User: The target is sporulation protein Cse60, from unclassified Candidatus Sumerlaeota.

Target sequence: MNINDDDKIVVSILTAGDEASLEEKINNYLRNNPDKVLVAMQLEQVEYHARTGVVDFGLLVIMTMKIKK

Starting nanobody, numbered sequentially along the chain: EVQLVESGGGLVQAGGSLRLFCAASGFTISDYLVAWLRQAPGKRREWVALIFKSGSTLYADSVKDRFTISRDNAKNTVSLQMNSLKPEDTAIYFCARISRSGKTLWGQGTQVTVSS

A model of the two together, with the target as the first chain:
Amino acid sequence: MNINDDDKIVVSILTAGDEASLEEKINNYLRNNPDKVLVAMQLEQVEYHARTGVVDFGLLVIMTMKIKK
Amino acid sequence: EVQLVESGGGLVQAGGSLRLFCAASGFTISDYLVAWLRQAPGKRREWVALIFKSGSTLYADSVKDRFTISRDNAKNTVSLQMNSLKPEDTAIYFCARISRSGKTLWGQGTQVTVSS
């Protein structure tokens, strides 16, 4: 597998049970990855199905990052 | 009924400024994660800016330091201040309410056209 360009695109997927937890995870990711810039983001609601049949919801973000060099 | 309505779009010369507004009715906007997205002709809708319930903000790299998302709880609005506009900022701008407990709510969009 060859990488032909140092401006590589990296995709990070984060999930959380609520908006505050998602905010914390996104901020932690950005803090820990200062070499990357956030190019695009897709934020989705996701469903979780318990063994009891109860449906709960969460949040998923797909972050498209560009490495700065 | 719950609704988002965008306004403030228009035609502006490159280097100019516009302020967009996203007015919420039927719910309290500060209870939700709110985003601005945009869609240029023939392109996918792309994320521009986000404001969390906490008031923290995030921006796409292409607009960082030129655009500012903010919230006015008294007016139940989120706004997008757009400075140093470029022709590539030409798009329909949408606001969206994002929640773990419901479908994403979209406004109808407002056109921004930046001429060179």

All structures and binding outcomes here are computed, and none is backed by experiment.

Does binding survive L58→R, R100→I and S101→D in the nanobody intact?

Reply: No, it is predicted to weaken. In the starting design, binder R100 lies against target G17 and D18, hydrogen-bonds to G17 and E19, and forms a salt bridge with target D56. Binder L58 and S101 only graze the target. The mutant has no reliable pose, but removing a positive charge and adding a negative one near this acidic patch may be costly.

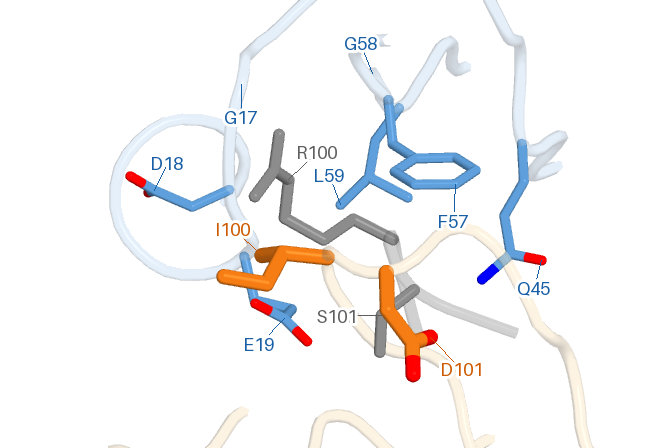
R100→I and S101→D near target G17, D18, E19 and Q45, with old side chains gray, new ones orange and target residues blue. These views use one predicted model apiece and draw its polar contacts as dashes; only those that persist from model to model count as bonds in the text.

User: Characterise the effect of S54→V and Y59→F on binding to the target.

Reply: Unfavourable: predicted binding suffers. Binder S54, in CDR2, hydrogen-bonds to target E23, while binder Y59 just brushes target L38. Both mutations remove a hydroxyl. Losing the bond to E23 is a plausible cause, though the mutant cannot be placed confidently enough to tell.

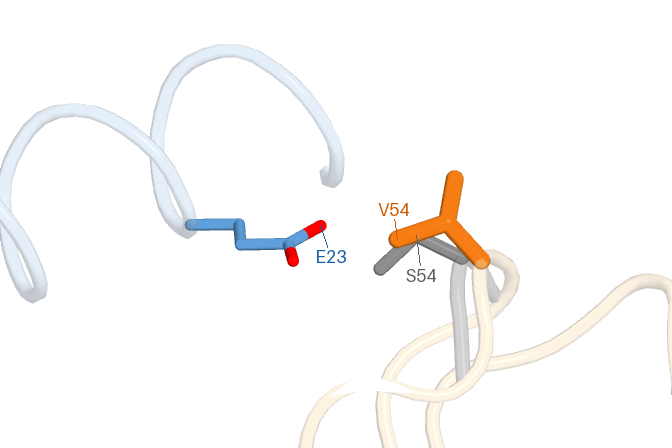
S54→V beside target E23, overlaid on the starting pose.

User: Quick sanity check on K53→T with R100→L: gain, loss, or wash?

Reply: A predicted loss. Binder K53 makes only glancing contact with target E19, and binder R100 pairs with target D56. No dependable structure emerges for the mutant, but leucine cannot keep that salt bridge, and both mutations take positive charge away from an acidic surface.

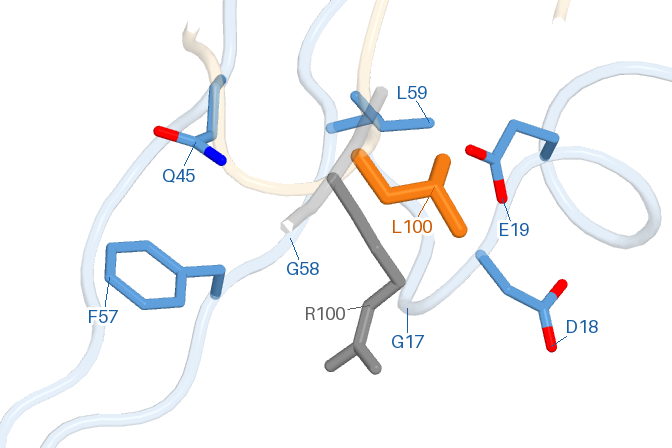
R100→L near target G17, D18 and E19, laid onto the starting pose.

User: How do L33→F, F52→S and S56→Y alter the way the binder recognises the target?

Reply: Recognition worsens in the prediction. Binder L33, in CDR1, rests on target E19 and L43. Binder F52 presses against target E23, to which binder S56 donates a hydrogen bond. The mutations could crowd positions 33 and 56 while leaving a hollow at 52, but the new contacts are uncertain.

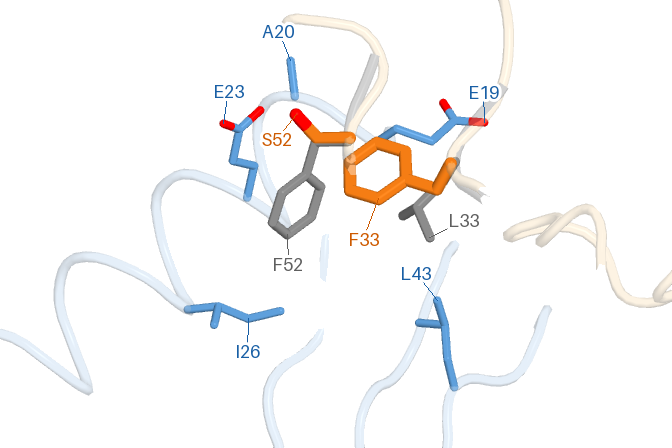
L33→F and F52→S on the starting pose, with target E19, E23, I26 and L43.

User: Does binding survive L33→Y and L50→V intact?

Reply: No, it is expected to weaken. These binder leucines cover neighbouring spots, L33 on target E19 and L43, and L50 on target M41. Tyrosine may be too bulky for the first, or valine too short for the second. Without a trustworthy pose, either remains an inference.

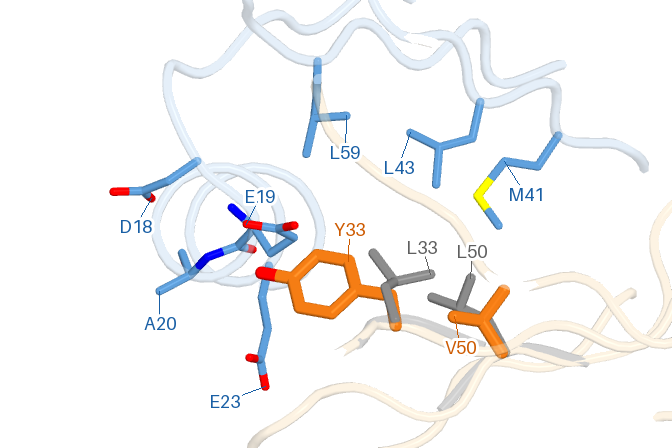
L33→Y and L50→V near target E19, M41 and L43, superimposed on the starting pose.

User: Characterise the effect of L58→R with R100→D.

Reply: Unfavourable: modelled binding suffers, and the starting design remains the best so far. The mutant's placement is unresolved. Aspartate at binder position 100 would put a negative charge near target D18 and D56, where arginine offers a positive one. Arginine at binder position 58 would bring a charge toward the hydrophobic target residues I26 and L30, which the leucine lightly touches.

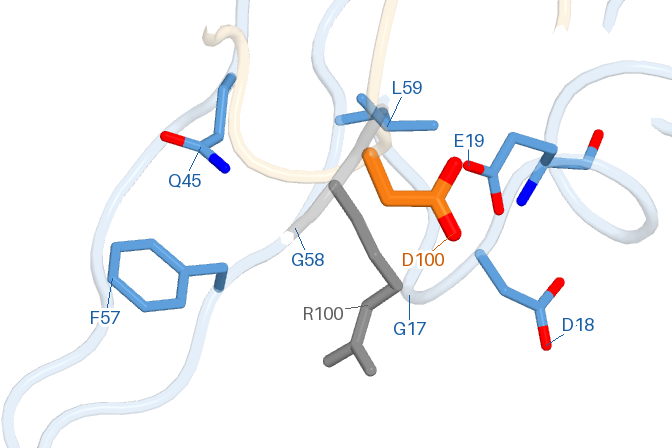
R100→D on the starting pose, near target G17, D18 and E19.

User: Quick check on I98→V, R100→S and G102→T: gain, loss, or wash?

Reply: A large predicted gain, making this the best design so far, with all three CDR3 mutations carried forward. Binder V98 still rests on target L43, and binder T102 keeps the backbone hydrogen bond to target Q45.

Binder S100 gives up arginine's salt bridge and its contact with target G17, but stays against target D18 and keeps the backbone bond to E19. It adds a further hydrogen bond to E19, packing against target L59 and a backbone-to-backbone bond with target F57. A small residue may let the loop settle closer, although no mutant separates this from the other two mutations.

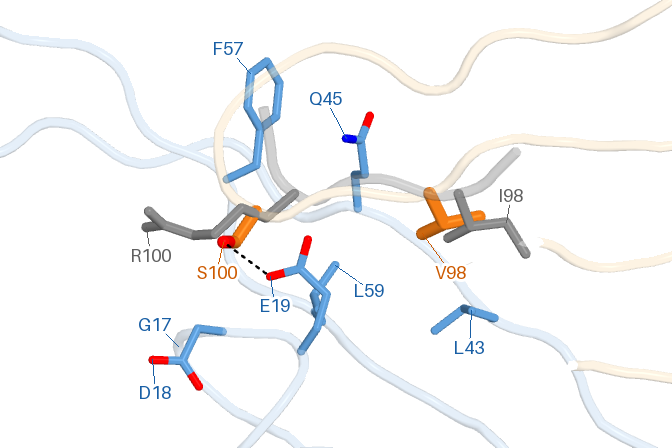
R100→S and I98→V with target D18, E19, L43, F57 and L59.

User: How do S99→H and S100→L alter recognition?

Reply: Predicted recognition worsens relative to the best design so far. Binder S99 hydrogen-bonds to target E19 and, through the backbone, Q45, whereas H99 only skims them. Binder L100 spreads over target G17, D18 and F57 through L59 and gains a backbone bond to Q45, but loses serine's extra bond to E19 and its backbone pairing with F57. Elsewhere, binder F52 reaches target I26, and binder T104 loses its backbone bond to target Q45. The wider packing apparently does not repay the lost hydrogen bonds.

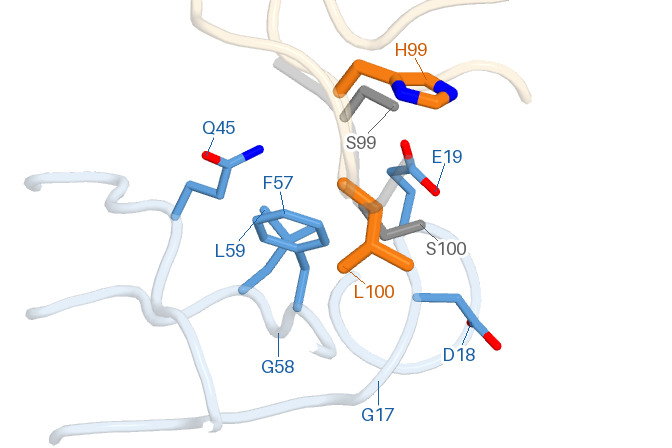
S100→L and S99→H among target D18, E19, Q45, F57 and L59.

User: Does binding survive S56→R, V98→F and S100→Y intact?

Reply: No, it weakens sharply in the prediction. Binder R56 trades serine's hydrogen bond to target E23 for bonding and packing with target N27. Binder F98 meets target L43, as valine does. Binder Y100 lies on target G17 and D18 and keeps the backbone pairing with F57, but loses target E19 and L59. Target I26 also passes from binder L58 to F52. Losing bonds to both glutamates may explain much of the drop.

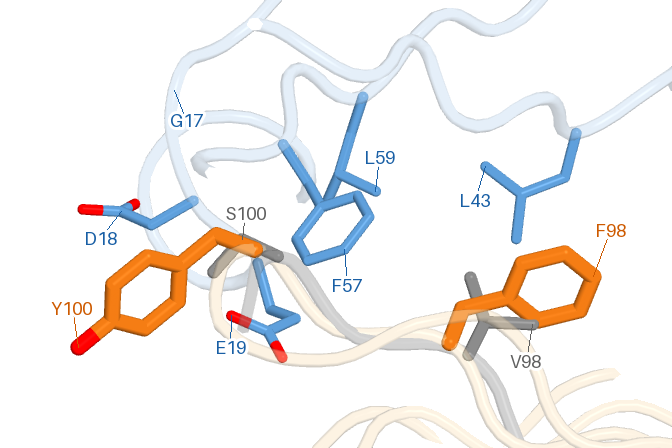
S100→Y and V98→F with target G17, D18, E19, L43 and F57.

User: Characterise the effect of L50→Y and T104→G on binding.

Reply: Strongly unfavourable: computed binding suffers badly. Binder Y50 keeps leucine's contact with target M41 and also reaches L43, while binder L58 comes off target I26. Binder G104 retains the backbone bond to target Q45 but loses the bond from threonine's side chain. The tyrosine might disturb the fit, or the glycine might loosen CDR3, but these modest contact changes do not fully explain so large a loss.

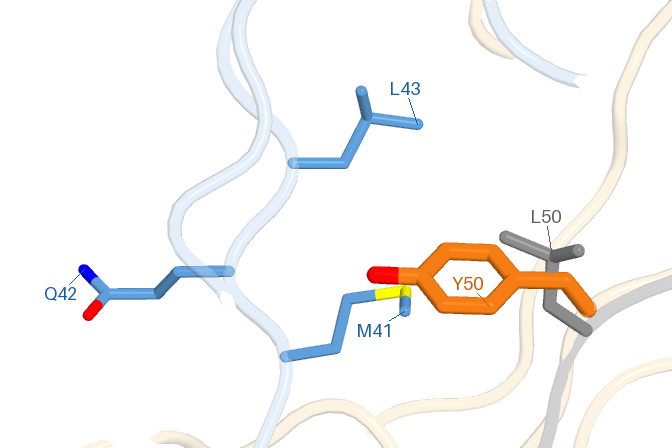
L50→Y beside target M41, Q42 and L43.

User: Sanity check on S56→R with T104→D: gain, loss, or wash?

Reply: A large predicted loss, with no credible bound arrangement. In the best design so far, binder S56 hydrogen-bonds to target E23, and binder T104 to target Q45. Both small hydroxyl residues become charged ones. Arginine might seem a natural partner for E23, yet in the earlier mutant carrying it, it goes to target N27 instead, perhaps because it is too long.

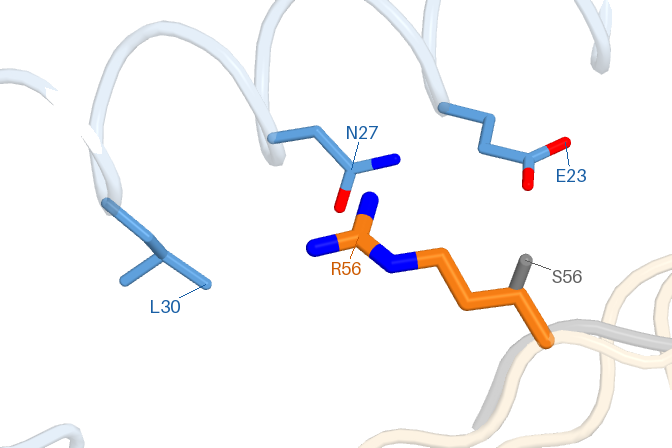
S56→R overlaid on the earlier design's pose, with target E23, N27 and L30.

User: How do F52→H and Y59→H change the way the binder recognises the target?

Reply: Recognition is predicted to become much worse. Binder F52 lies against target E23, while binder Y59 hardly reaches target L38. Histidine is smaller and more polar than phenylalanine and may cover the glutamate's carbon chain less well. The mutant's pose is too uncertain to confirm that or to clear the mutation at 59.

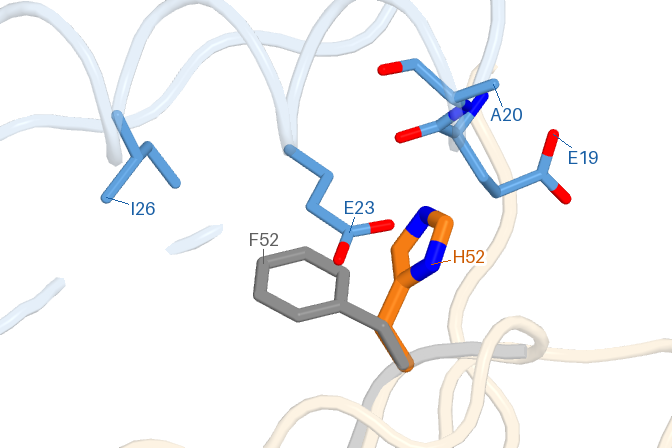
F52→H near target E19, E23 and I26, laid onto the earlier design's pose.

User: Does binding survive S56→I, S100→L and T102→D intact?

Reply: No, predicted binding weakens greatly, and no convincing pose emerges. The binder serines at 56 and 100 hydrogen-bond to target E23 and E19 respectively, which hydrocarbon side chains cannot do. Binder T102 bonds to target Q45 through the backbone. Aspartate could in principle keep that bond, but it adds negative charge near an already acidic site.

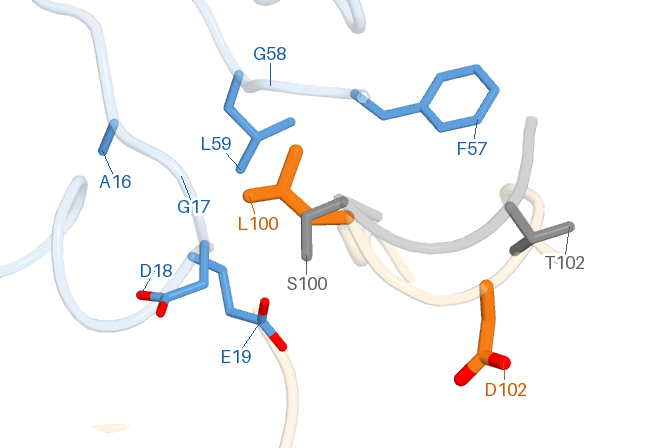
S100→L and T102→D with target D18, E19, F57 and L59.

User: Characterise the effect of S99→H with S100→A.

Reply: Favourable: predicted binding improves, and both mutations join the best design so far. Binder H99 loses serine's backbone bond to target Q45, but hydrogen-bonds to target E19 and now also packs against it. Binder A100 gives up target D18, the pairing with F57 and serine's extra bond to E19. It makes backbone bonds to target E19 and Q45 and nestles against target G58 and L59.

Elsewhere, binder F52 gains packing on target I26, and binder K53 on target E19. Binder L33, L58 and T102 lose their contacts with target L43, I26 and Q45 respectively. The earlier mutant with H99 and L100 differs from this one only at position 100, so alanine is favoured over leucine here, possibly because it leaves histidine room to engage E19.

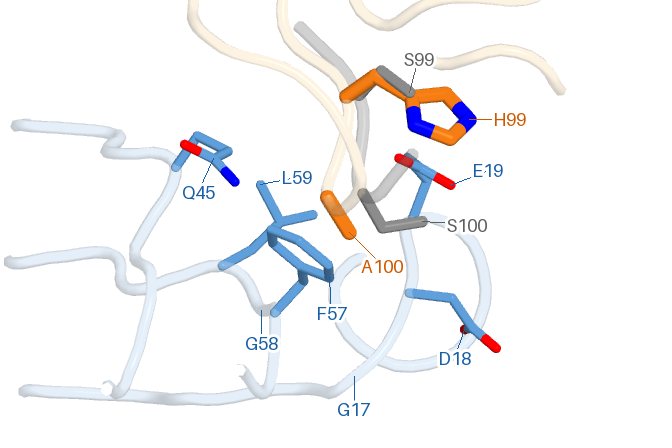
S100→A and S99→H among target E19, Q45, G58 and L59.

User: Quick check on F52→S, S56→D and S101→T: gain, loss, or wash?

Reply: A heavy loss, as modelled. Binder F52 covers target E23 and I26, which serine is probably too small to do. Aspartate at binder position 56 replaces a hydrogen-bond donor to E23 with a like charge. Binder S101 only grazes target Q45 and F57, making it a less likely cause, though the mutant has no reliable structure to check.

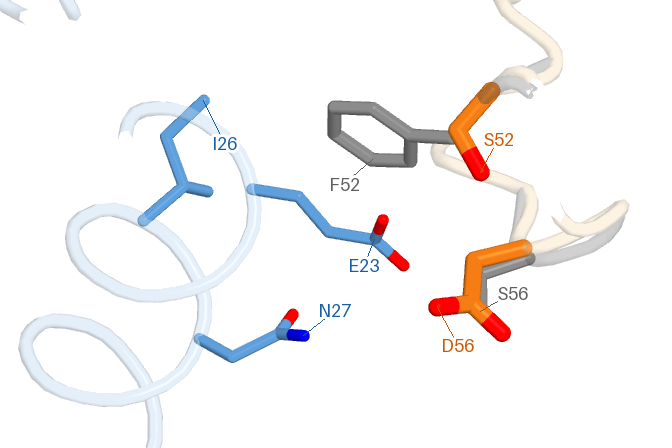
F52→S and S56→D on the earlier design's pose, with target E23, I26 and N27.

User: How do L33→I and F52→I alter recognition?

Reply: Predicted recognition worsens greatly. Binder L33 rests on target E19, and binder F52 on target E23 and I26. The new contacts cannot be assigned with confidence. Both positions stay hydrophobic, but isoleucine branches close to the backbone and has no flat ring, which suggests that shape matters at one or both.

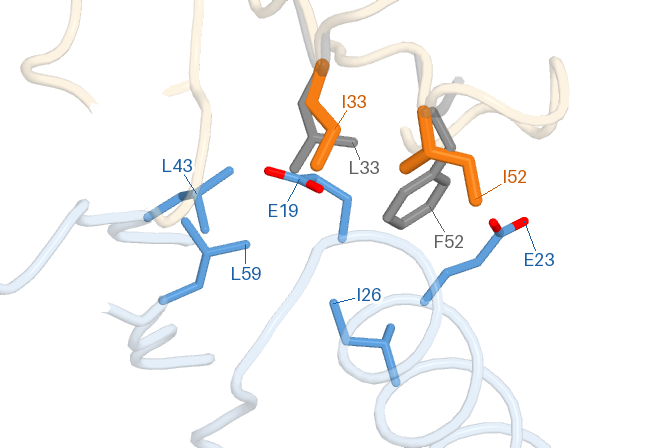
L33→I and F52→I superimposed on the earlier design's pose, near target E19, E23, I26 and L43.

User: Which design is best overall, and what does this target want from a binder?

Reply: The best carries I98→V, S99→H, R100→A and G102→T. It has a confidently modelled interface and is predicted to bind far better than the starting design.

Its sequence is: EVQLVESGGGLVQAGGSLRLFCAASGFTISDYLVAWLRQAPGKRREWVALIFKSGSTLYADSVKDRFTISRDNAKNTVSLQMNSLKPEDTAIYFCARVHASTKTLWGQGTQVTVSS

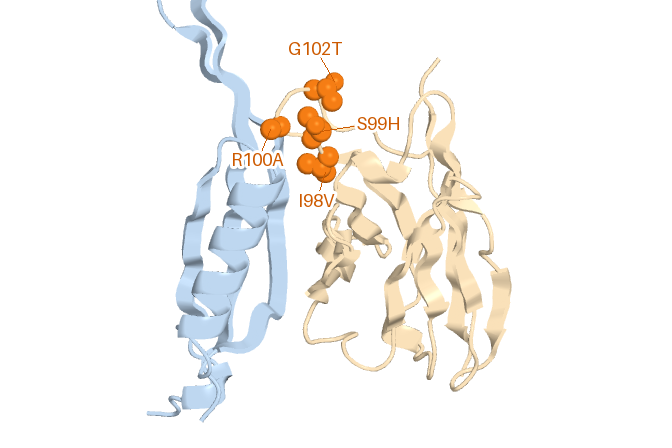
The whole final complex, with the target pale blue, the binder pale orange and side chains that differ from the start as orange spheres.

The predictions favour a compact CDR3 fitted around target E19. Binder position 100 does best with a small residue, serine or alanine, that allows backbone hydrogen bonds, and the original salt bridge is dispensable. Histidine at 99 suits E19 when alanine sits beside it, and valine at 98 is enough to cover target L43.

In CDR2, they favour keeping the small hydrogen-bond donors S54 and S56 at target E23, the ring of F52 over target E23 and I26, and K53, which ends up in a salt bridge with target E19. Binder L33 and L50 supply packing on target E19 and M41 respectively. These preferences come from combined mutations, so individual contributions are uncertain. In the framework, binder W47 covers target L38, A40 and M41, and binder D61 rests on target V37 and pairs backbones with L38, though neither is varied.

The predictions argue against bulky replacements at binder position 100, aromatic residues at 33 or 50, arginine at 56 or 58, the loss of F52 or of the hydroxyls facing target E23, and new aspartates near this acidic surface.